The target is coenzyme PQQ synthesis protein D (PqqD) from Bacillota.

Target sequence: MKIKNGFAKRKIADSNIVVPVGRATNDFNGMITLNDSGSFFWDCLTHETTIDKVVEKVISEYDIDTETAKRDIEKFIKMLEDNNLLEK

Starting nanobody, numbered sequentially along the chain: QVQLQESGGGLVQPGGSLRLSCAASGFTFSEYWMNWVRQAPEKGLEWVSAISPEGWMAYYKDSVKGRFTVSRDNAKNTLYLQMNSLKPEDAAQYYCAKSESSSFDELDYRGQGTQVTVSS

The two are predicted to dock like this:
């Protein structure tokens, strides 16, 4: 799984902003911003990966347990699916 | 029963700033998308911004991007809207609303709203 092509993440001031590029400018209405945790999850999903690989990255960077990390990653992935941002 | 109470509106000059708050109760705040919508006197209801349940992702209408910032504090059951660089066209009654998804078709708003007035 990975995030669809056509989005670039940029940091502007203290905000992480997701901007559509190329064809995605025709299909996306509005602007997305990410907080620090959301930005980290986004970066983990910019290339083909699995939930288990993302969990490994999260627990290596944050002091949280595996079950909490898995729950949060699953919620983030579902949010991407519901917003048509995820390639299956 | 869902209760939403908006505050923080007021009178500002163009280019000014306001911070709106929405106190929520009667539902599990952290499980829902929260939204800001607004209504000017001669216009219909307009969606402005939304924020995901955990606060990871926020969406903005094109006309407010770069000027407005939505945030939430799930420990306090409170939604915020920081409004900078205000324009006369931002003047409206502002309401917060919950929704079950990023689809903004079925917004649940019940508060009195808070008035934002921008005058030259």
């Amino acid at each position: 799984m990975k995030i669809k092509n056509g989005f670039a993440k940029r940091k502007i001031a203290d905000s992480n902003i997701v901007v559509p590029v190329g064809r995605a400018t025709n299909d996306f209405n509005g602007m997305i911003t990410l907080n620090d945790s959301g930005s980290f999850f986004w970066d983990c999903l910019t290339h083909e990966t699995t939930i288990d690989k993302v969990v490994e990255k999260v627990i290596s960077e944050y002091d949280i347990d595996t079950e909490t990390a898995k729950r949060d990653i699953e919620k983030f992935i579902k949010m991407l699916e519901d917003n048509n941002l995820l390639e299956k | 029963q869902v209760q939403l109470q908006e505050s923080g509106g007021g009178l500002v000059q163009p280019g000014g700033s306001l911070r709106l708050s929405c106190a929520a109760s009667g539902f599990t705040f952290s499980e829902y998308w929260m939204n800001w919508v607004r209504q000017a006197p001669e216009k219909g209801l307009e969606w402005v911004s939304a924020i995901s349940p955990e606060g990871w992702m926020a969406y903005y209408k094109d006309s407010v991007k770069g000027r407005f910032t939505v945030s939430r504090d799930n420990a306090k059951n409170t939604l915020y809207l920081q409004m900078n660089s205000l324009k006369p066209e931002d003047a409206a009654q502002y309401y917060c609303a919950k929704s079950e998804s990023s689809s903004f078709d079925e917004l649940d708003y019940r508060g009195q709203g808070t008035q934002v007035t921008v005058s030259s």

Every structure here, and every gain, loss or lack of change in binding, is computed rather than measured.

The first step puts proline in place of Ser103 in the binder's CDR3 loop, where the serine has no lasting contact with the target. Swap in the proline and the nanobody ends up a much stronger binder in the prediction, so the edit is carried forward. Pro103 only grazes target Asn83. Elsewhere, binder Met57 gains contact with target Trp42, while binder Ser102 loses its hydrogen bond to target Asn83. Proline restricts the backbone, so the benefit may come from shaping the loop.

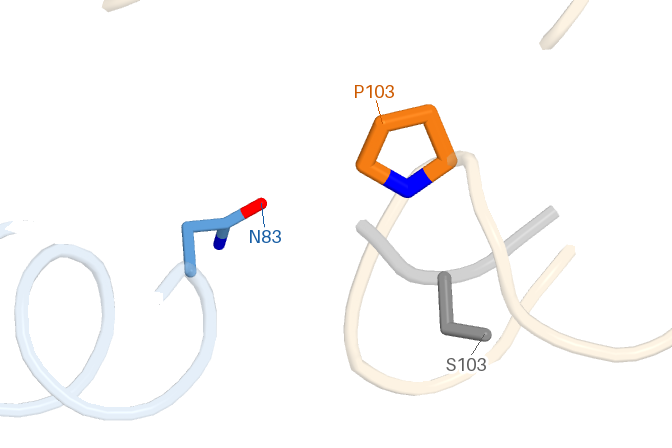
Proline in place of Ser103 near target Asn83, with the old binder laid onto the new pose, the old side chain gray, the new one orange and the target blue. Each close-up shows one of several predicted models, with close polar atoms joined by dashes; the text follows the consensus of the predictions, so the two can differ.

The next edit is phenylalanine in place of Ala58, a CDR2 residue whose backbone hydrogen-bonds to that of target Thr33. With this edit, predicted binding goes down sharply from the best design so far, and Ala58 stays. The variant cannot be placed reliably on the target. A large ring probably does not fit where the two backbones run so close together.

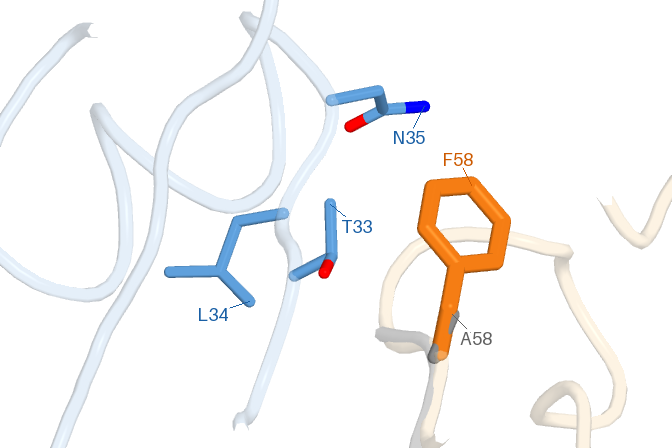
Phenylalanine in place of Ala58, with target Thr33, Leu34 and Asn35.

Next door comes leucine in place of Met57, whose side chain lies against target Ile32, Leu34, Trp42, Met79 and Leu85. The edit greatly weakens modelled affinity and is dropped. No dependable bound arrangement emerges. Leucine is also hydrophobic, but its branched side chain may be unable to follow the path that slender, flexible methionine takes into this patch.

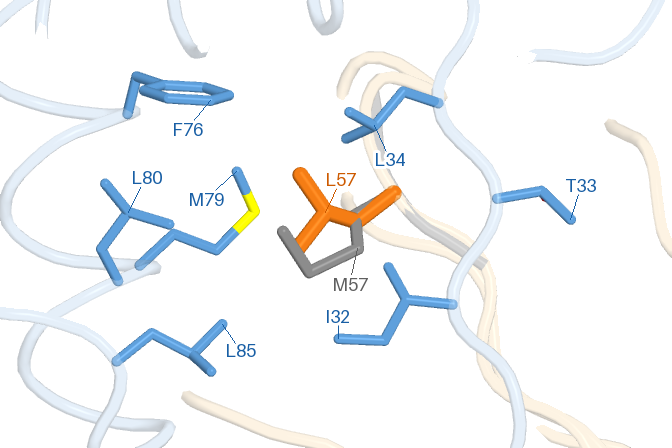
Leucine in place of Met57, with target Ile32, Leu34, Phe76, Met79 and Leu85.

Also in CDR2, aspartate goes in place of Glu54, which forms a salt bridge with target Lys75. As a result, computed affinity decreases, and Glu54 is kept. Asp54 still makes the salt bridge, so the contacts alone do not explain the loss. Being one carbon shorter, it may reach the lysine with poorer geometry.

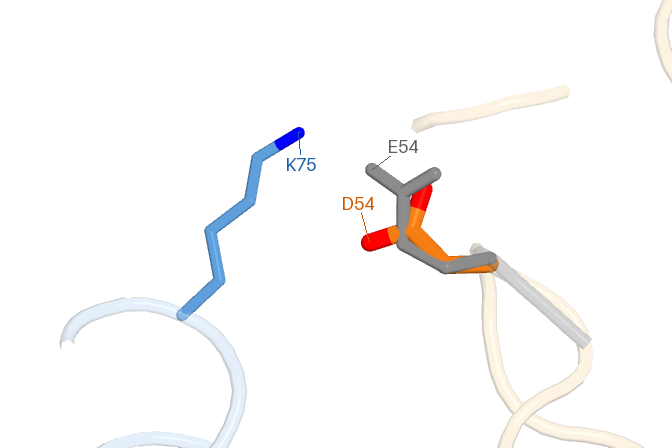
Aspartate in place of Glu54, with target Lys75.

Back in CDR3, the edit is arginine in place of Ser101, which rests against target Asp82. Predicted affinity following this edit turns out higher, and Arg101 joins Pro103 in the best design so far. The arginine rests against the same aspartate. A positive charge near an acidic residue is plausibly helpful, although no salt bridge appears.

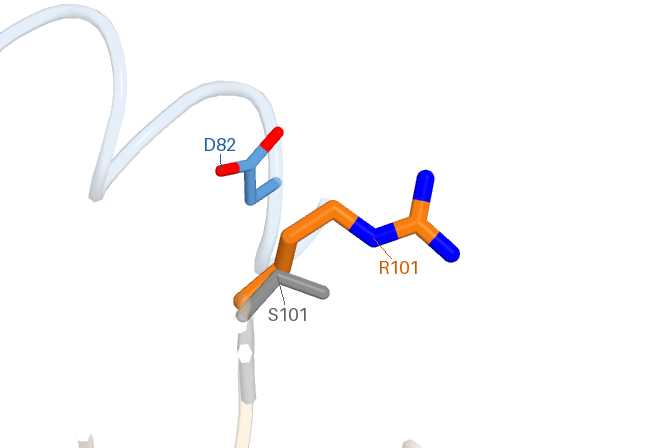
Arginine in place of Ser101, with target Asp82.

The following step tries asparagine in place of Tyr59, a CDR2 residue that leans on target Phe28 and Ile32 and hydrogen-bonds to target Asn83. Swap it in and the design is predicted to be a much weaker binder, so Tyr59 stays. Asn59 merely brushes target Met31, Ile32 and Asn83, and binder Met57 loses contact with target Trp42. A small polar side chain probably cannot cover the hydrophobic surface that the ring did.

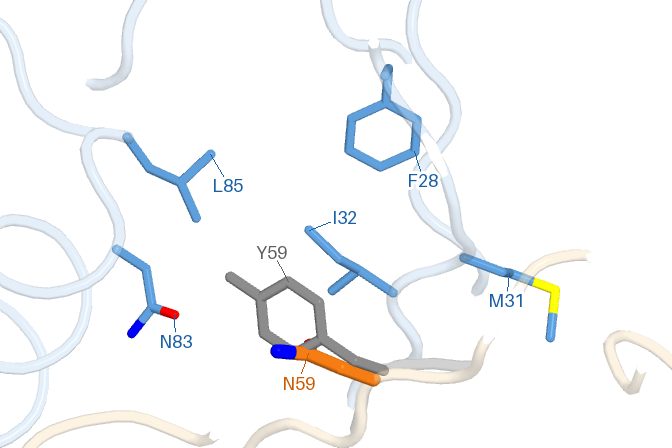
Asparagine in place of Tyr59, with target Phe28, Met31, Ile32 and Asn83.

Now alanine goes in place of Glu54, the binder's salt-bridge partner for target Lys75. Modelled binding goes down steeply, and the edit is discarded. Ala54 holds no consistent contact with the target. Removing the acid costs more than shortening it did, which suggests that both charge and reach are useful here.

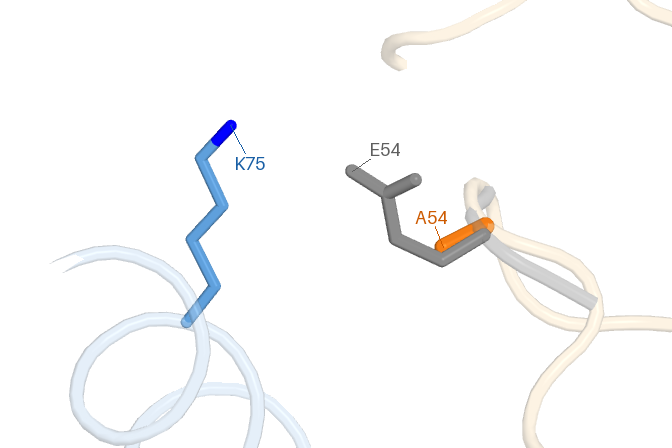
Alanine in place of Glu54, with target Lys75.

In CDR3, the next edit is glycine in place of Ser102, which at this point only skims target Asp82 and Asn83. It improves predicted affinity and is carried forward with Arg101 and Pro103. Gly102 itself just brushes target Asn83, but binder Arg101 gains a backbone hydrogen bond to that residue, and binder Phe104 settles against target Phe28. In exchange, target Asn83 loses its packing with binder Trp33 and its hydrogen bond with binder Tyr59. Glycine allows backbone angles that other residues disfavor, which may let its neighbors sit better.

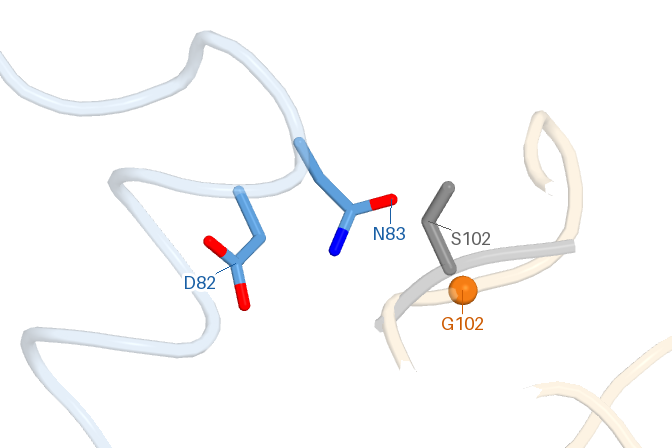
Glycine in place of Ser102, with target Asp82 and Asn83.

Then comes isoleucine in place of Trp56 in CDR2. The tryptophan spreads across target Gly38, Phe41, Asp72, Lys75 and Phe76, and its backbone hydrogen-bonds to that of target Asn35. As a result of the edit, expected affinity decreases greatly, and Trp56 remains. The variant has no convincing placement on the target. Isoleucine, short and branched next to the backbone, probably cannot fill the broad space that the indole ring occupies among the target's helical residues.

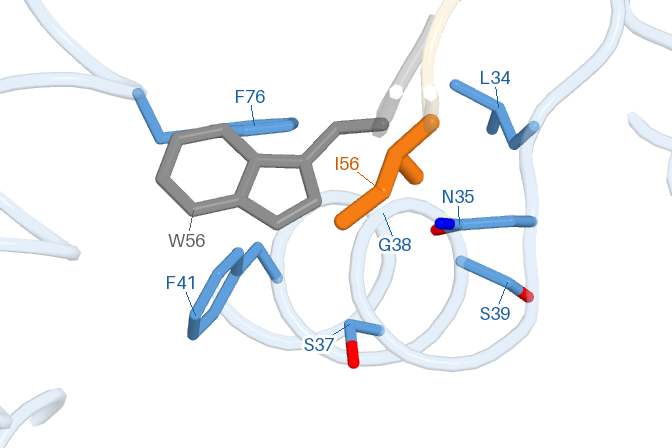
Isoleucine in place of Trp56, laid onto the earlier design's pose, with target Asn35, Gly38, Phe41 and Phe76.

Another step puts alanine in place of Pro103, the CDR3 residue that lightly touches target Asn83. Computed affinity following this edit turns out lower, so the proline is kept. Ala103 makes a backbone hydrogen bond to target Asn83, and binder Trp33 regains contact there, but binder Arg101 loses its own backbone bond to that residue. A new hydrogen bond need not be a net gain, and the loop may also miss proline's stiffness.

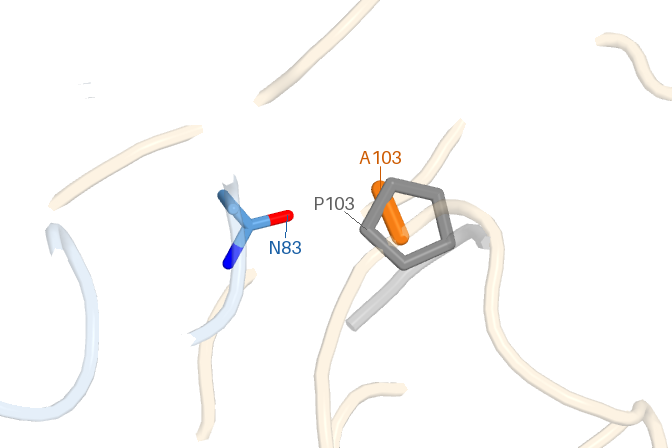
Alanine in place of Pro103, with target Asn83.

Next is phenylalanine in place of Tyr59, whose side chain now lies against target Phe28, Ile32 and Asn83. Swap it in and the nanobody is predicted to bind about as well as the best design so far, which keeps its tyrosine. Phe59 touches the same residues, while binder Ser52 and Trp56 pick up packing with target Met79. Set beside the asparagine result, this suggests that the ring matters and that the hydroxyl is dispensable in this design.

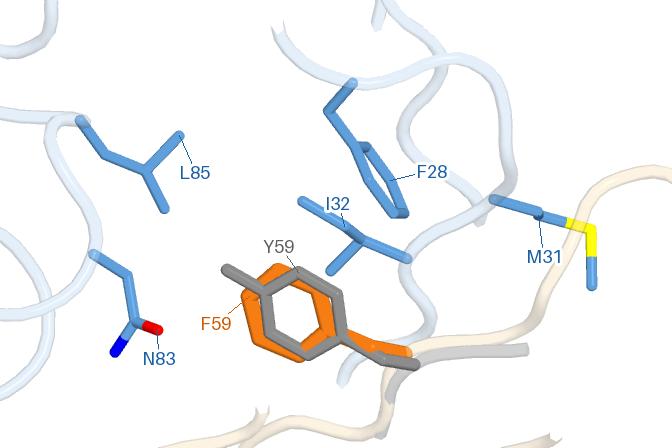
Phenylalanine in place of Tyr59, with target Phe28, Met31, Ile32 and Asn83.

Earlier in CDR2, phenylalanine goes in place of Ser52, which has only a glancing contact with target Met79. Predicted binding goes down a long way, and Ser52 stays. No trustworthy bound structure results. A light contact does not always mean spare room, and the ring probably crowds either the target or the binder's own loop.

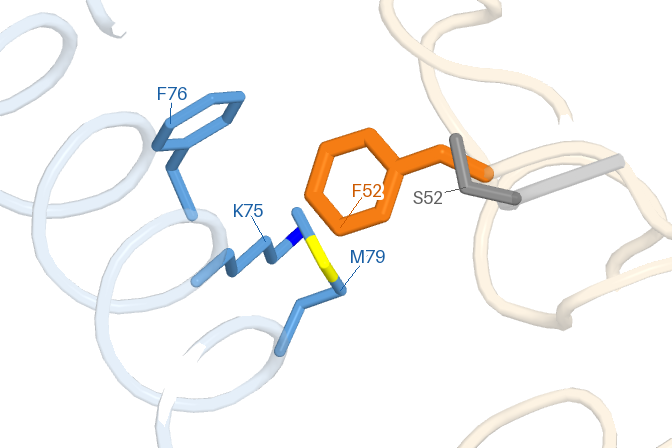
Phenylalanine in place of Ser52, with target Lys75, Phe76 and Met79.

The next step tries isoleucine in place of Met57, which is nestled among target Ile32, Leu34, Trp42, Met79 and Leu85. This greatly weakens computed affinity and is not kept. Ile57 holds on to target Leu34 and meets target Phe76 but gives up the other partners, while binder Ser52 and Trp56 gain packing with target Met79. Both branched replacements fare badly, so the site seems to need methionine's length and flexibility as well as its hydrophobicity.

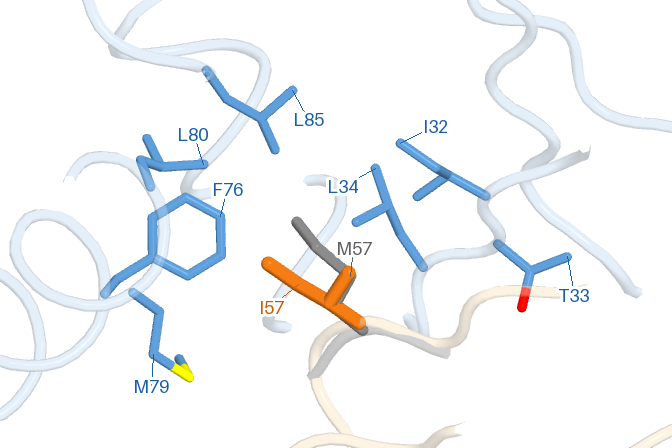
Isoleucine in place of Met57, with target Ile32, Leu34, Phe76, Met79 and Leu85.

Beside it, methionine goes in place of Trp56, which covers target Gly38, Phe41, Asp72, Lys75 and Phe76. As a result, modelled affinity decreases, and the tryptophan stays. Met56 keeps the backbone bond to target Asn35 and lies against target Asn35, Gly38, Phe41, Phe76 and Met79. However, binder Gly55 loses its backbone hydrogen bond to target Asn35, and binder Met57 loses target Trp42 and Met79. Methionine appears to adapt better than isoleucine, but the broad ring may also be needed to position its neighbors.

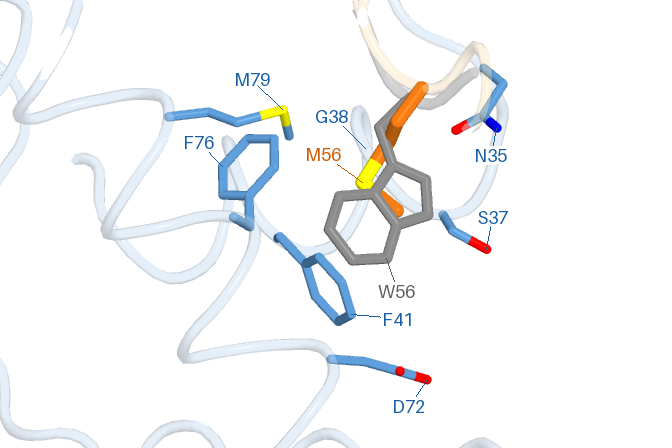
Methionine in place of Trp56, with target Asn35, Gly38, Phe41, Phe76 and Met79.

Another CDR2 edit is glycine in place of Ser52, the residue grazing target Met79. Predicted affinity following this edit turns out essentially unchanged, and the serine is retained. Gly52 makes no persistent target contact, so the serine side chain probably contributes little. The salt bridge from binder Glu54 to target Lys75 also disappears without evident cost, a warning that this bridge alone may not explain the large penalty for alanine at position 54.

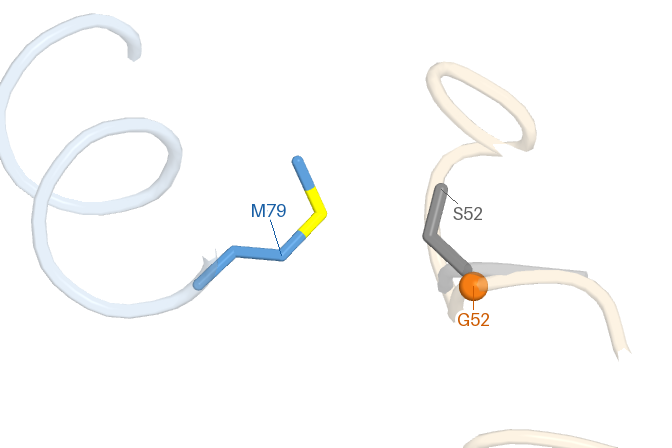
Glycine in place of Ser52, with target Met79.

In CDR3, glutamate goes in place of Pro103, which skims target Asn83. Swap it in and the design ends up a much weaker binder in the prediction, so Pro103 stays. Glu103 also skims that asparagine, but binder Arg101 loses its backbone bond to it, and binder Phe104 leaves target Phe28. As with alanine, the loop probably loses a useful shape, and a negative charge in the neighborhood of target Asp82 may add to the cost.

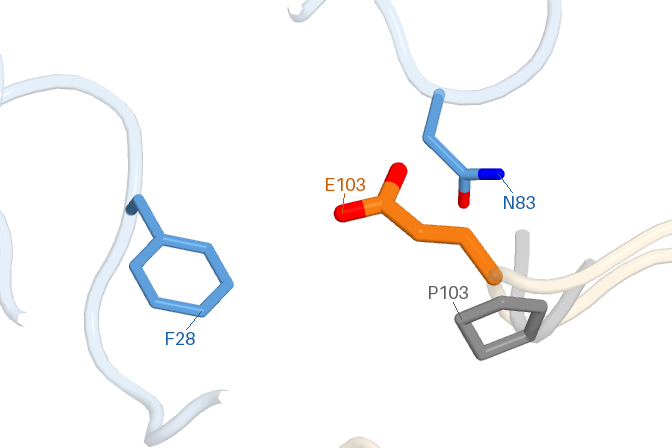
Glutamate in place of Pro103, with target Phe28 and Asn83.

The best design overall carries arginine in place of Ser101, glycine in place of Ser102 and proline in place of Ser103. It is predicted to bind far better than the starting nanobody, and its interface is modelled with confidence.

Final sequence: QVQLQESGGGLVQPGGSLRLSCAASGFTFSEYWMNWVRQAPEKGLEWVSAISPEGWMAYYKDSVKGRFTVSRDNAKNTLYLQMNSLKPEDAAQYYCAKSERGPFDELDYRGQGTQVTVSS

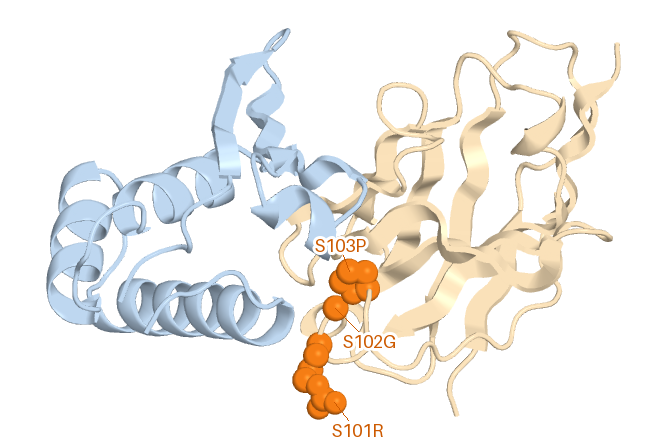
The whole final complex, with the target pale blue, the binder pale orange and the side chains that differ from the start as orange spheres.

Against this target, the predictions favor a binder anchored by CDR2 and the adjoining framework. The backbones of binder Trp56, Ala58 and Tyr60 pair with those of target Asn35, Thr33 and Met31, respectively. Binder Gly55 adds a backbone hydrogen bond to target Asn35, while binder Trp33 and Lys65 lean on target Met79 and Met31, though no edit tests these supporting positions.

The preferred binder side chains are a broad tryptophan at 56, an unbranched methionine at 57 for the target's hydrophobic patch, and an aromatic ring at 59, either tyrosine or phenylalanine, over target Phe28 and Ile32. At 54, facing target Lys75, glutamate does better than aspartate or alanine. All the predicted gains come from CDR3, where arginine at 101 sits by target Asp82, and glycine at 102 and proline at 103 appear to shape the loop so that it meets target Asn83 and Phe28.

The predictions disfavor bulky rings at binder positions 52 and 58, smaller side chains at 56, branched ones at 57, a small polar residue at 59, and giving up the proline at 103, especially for glutamate.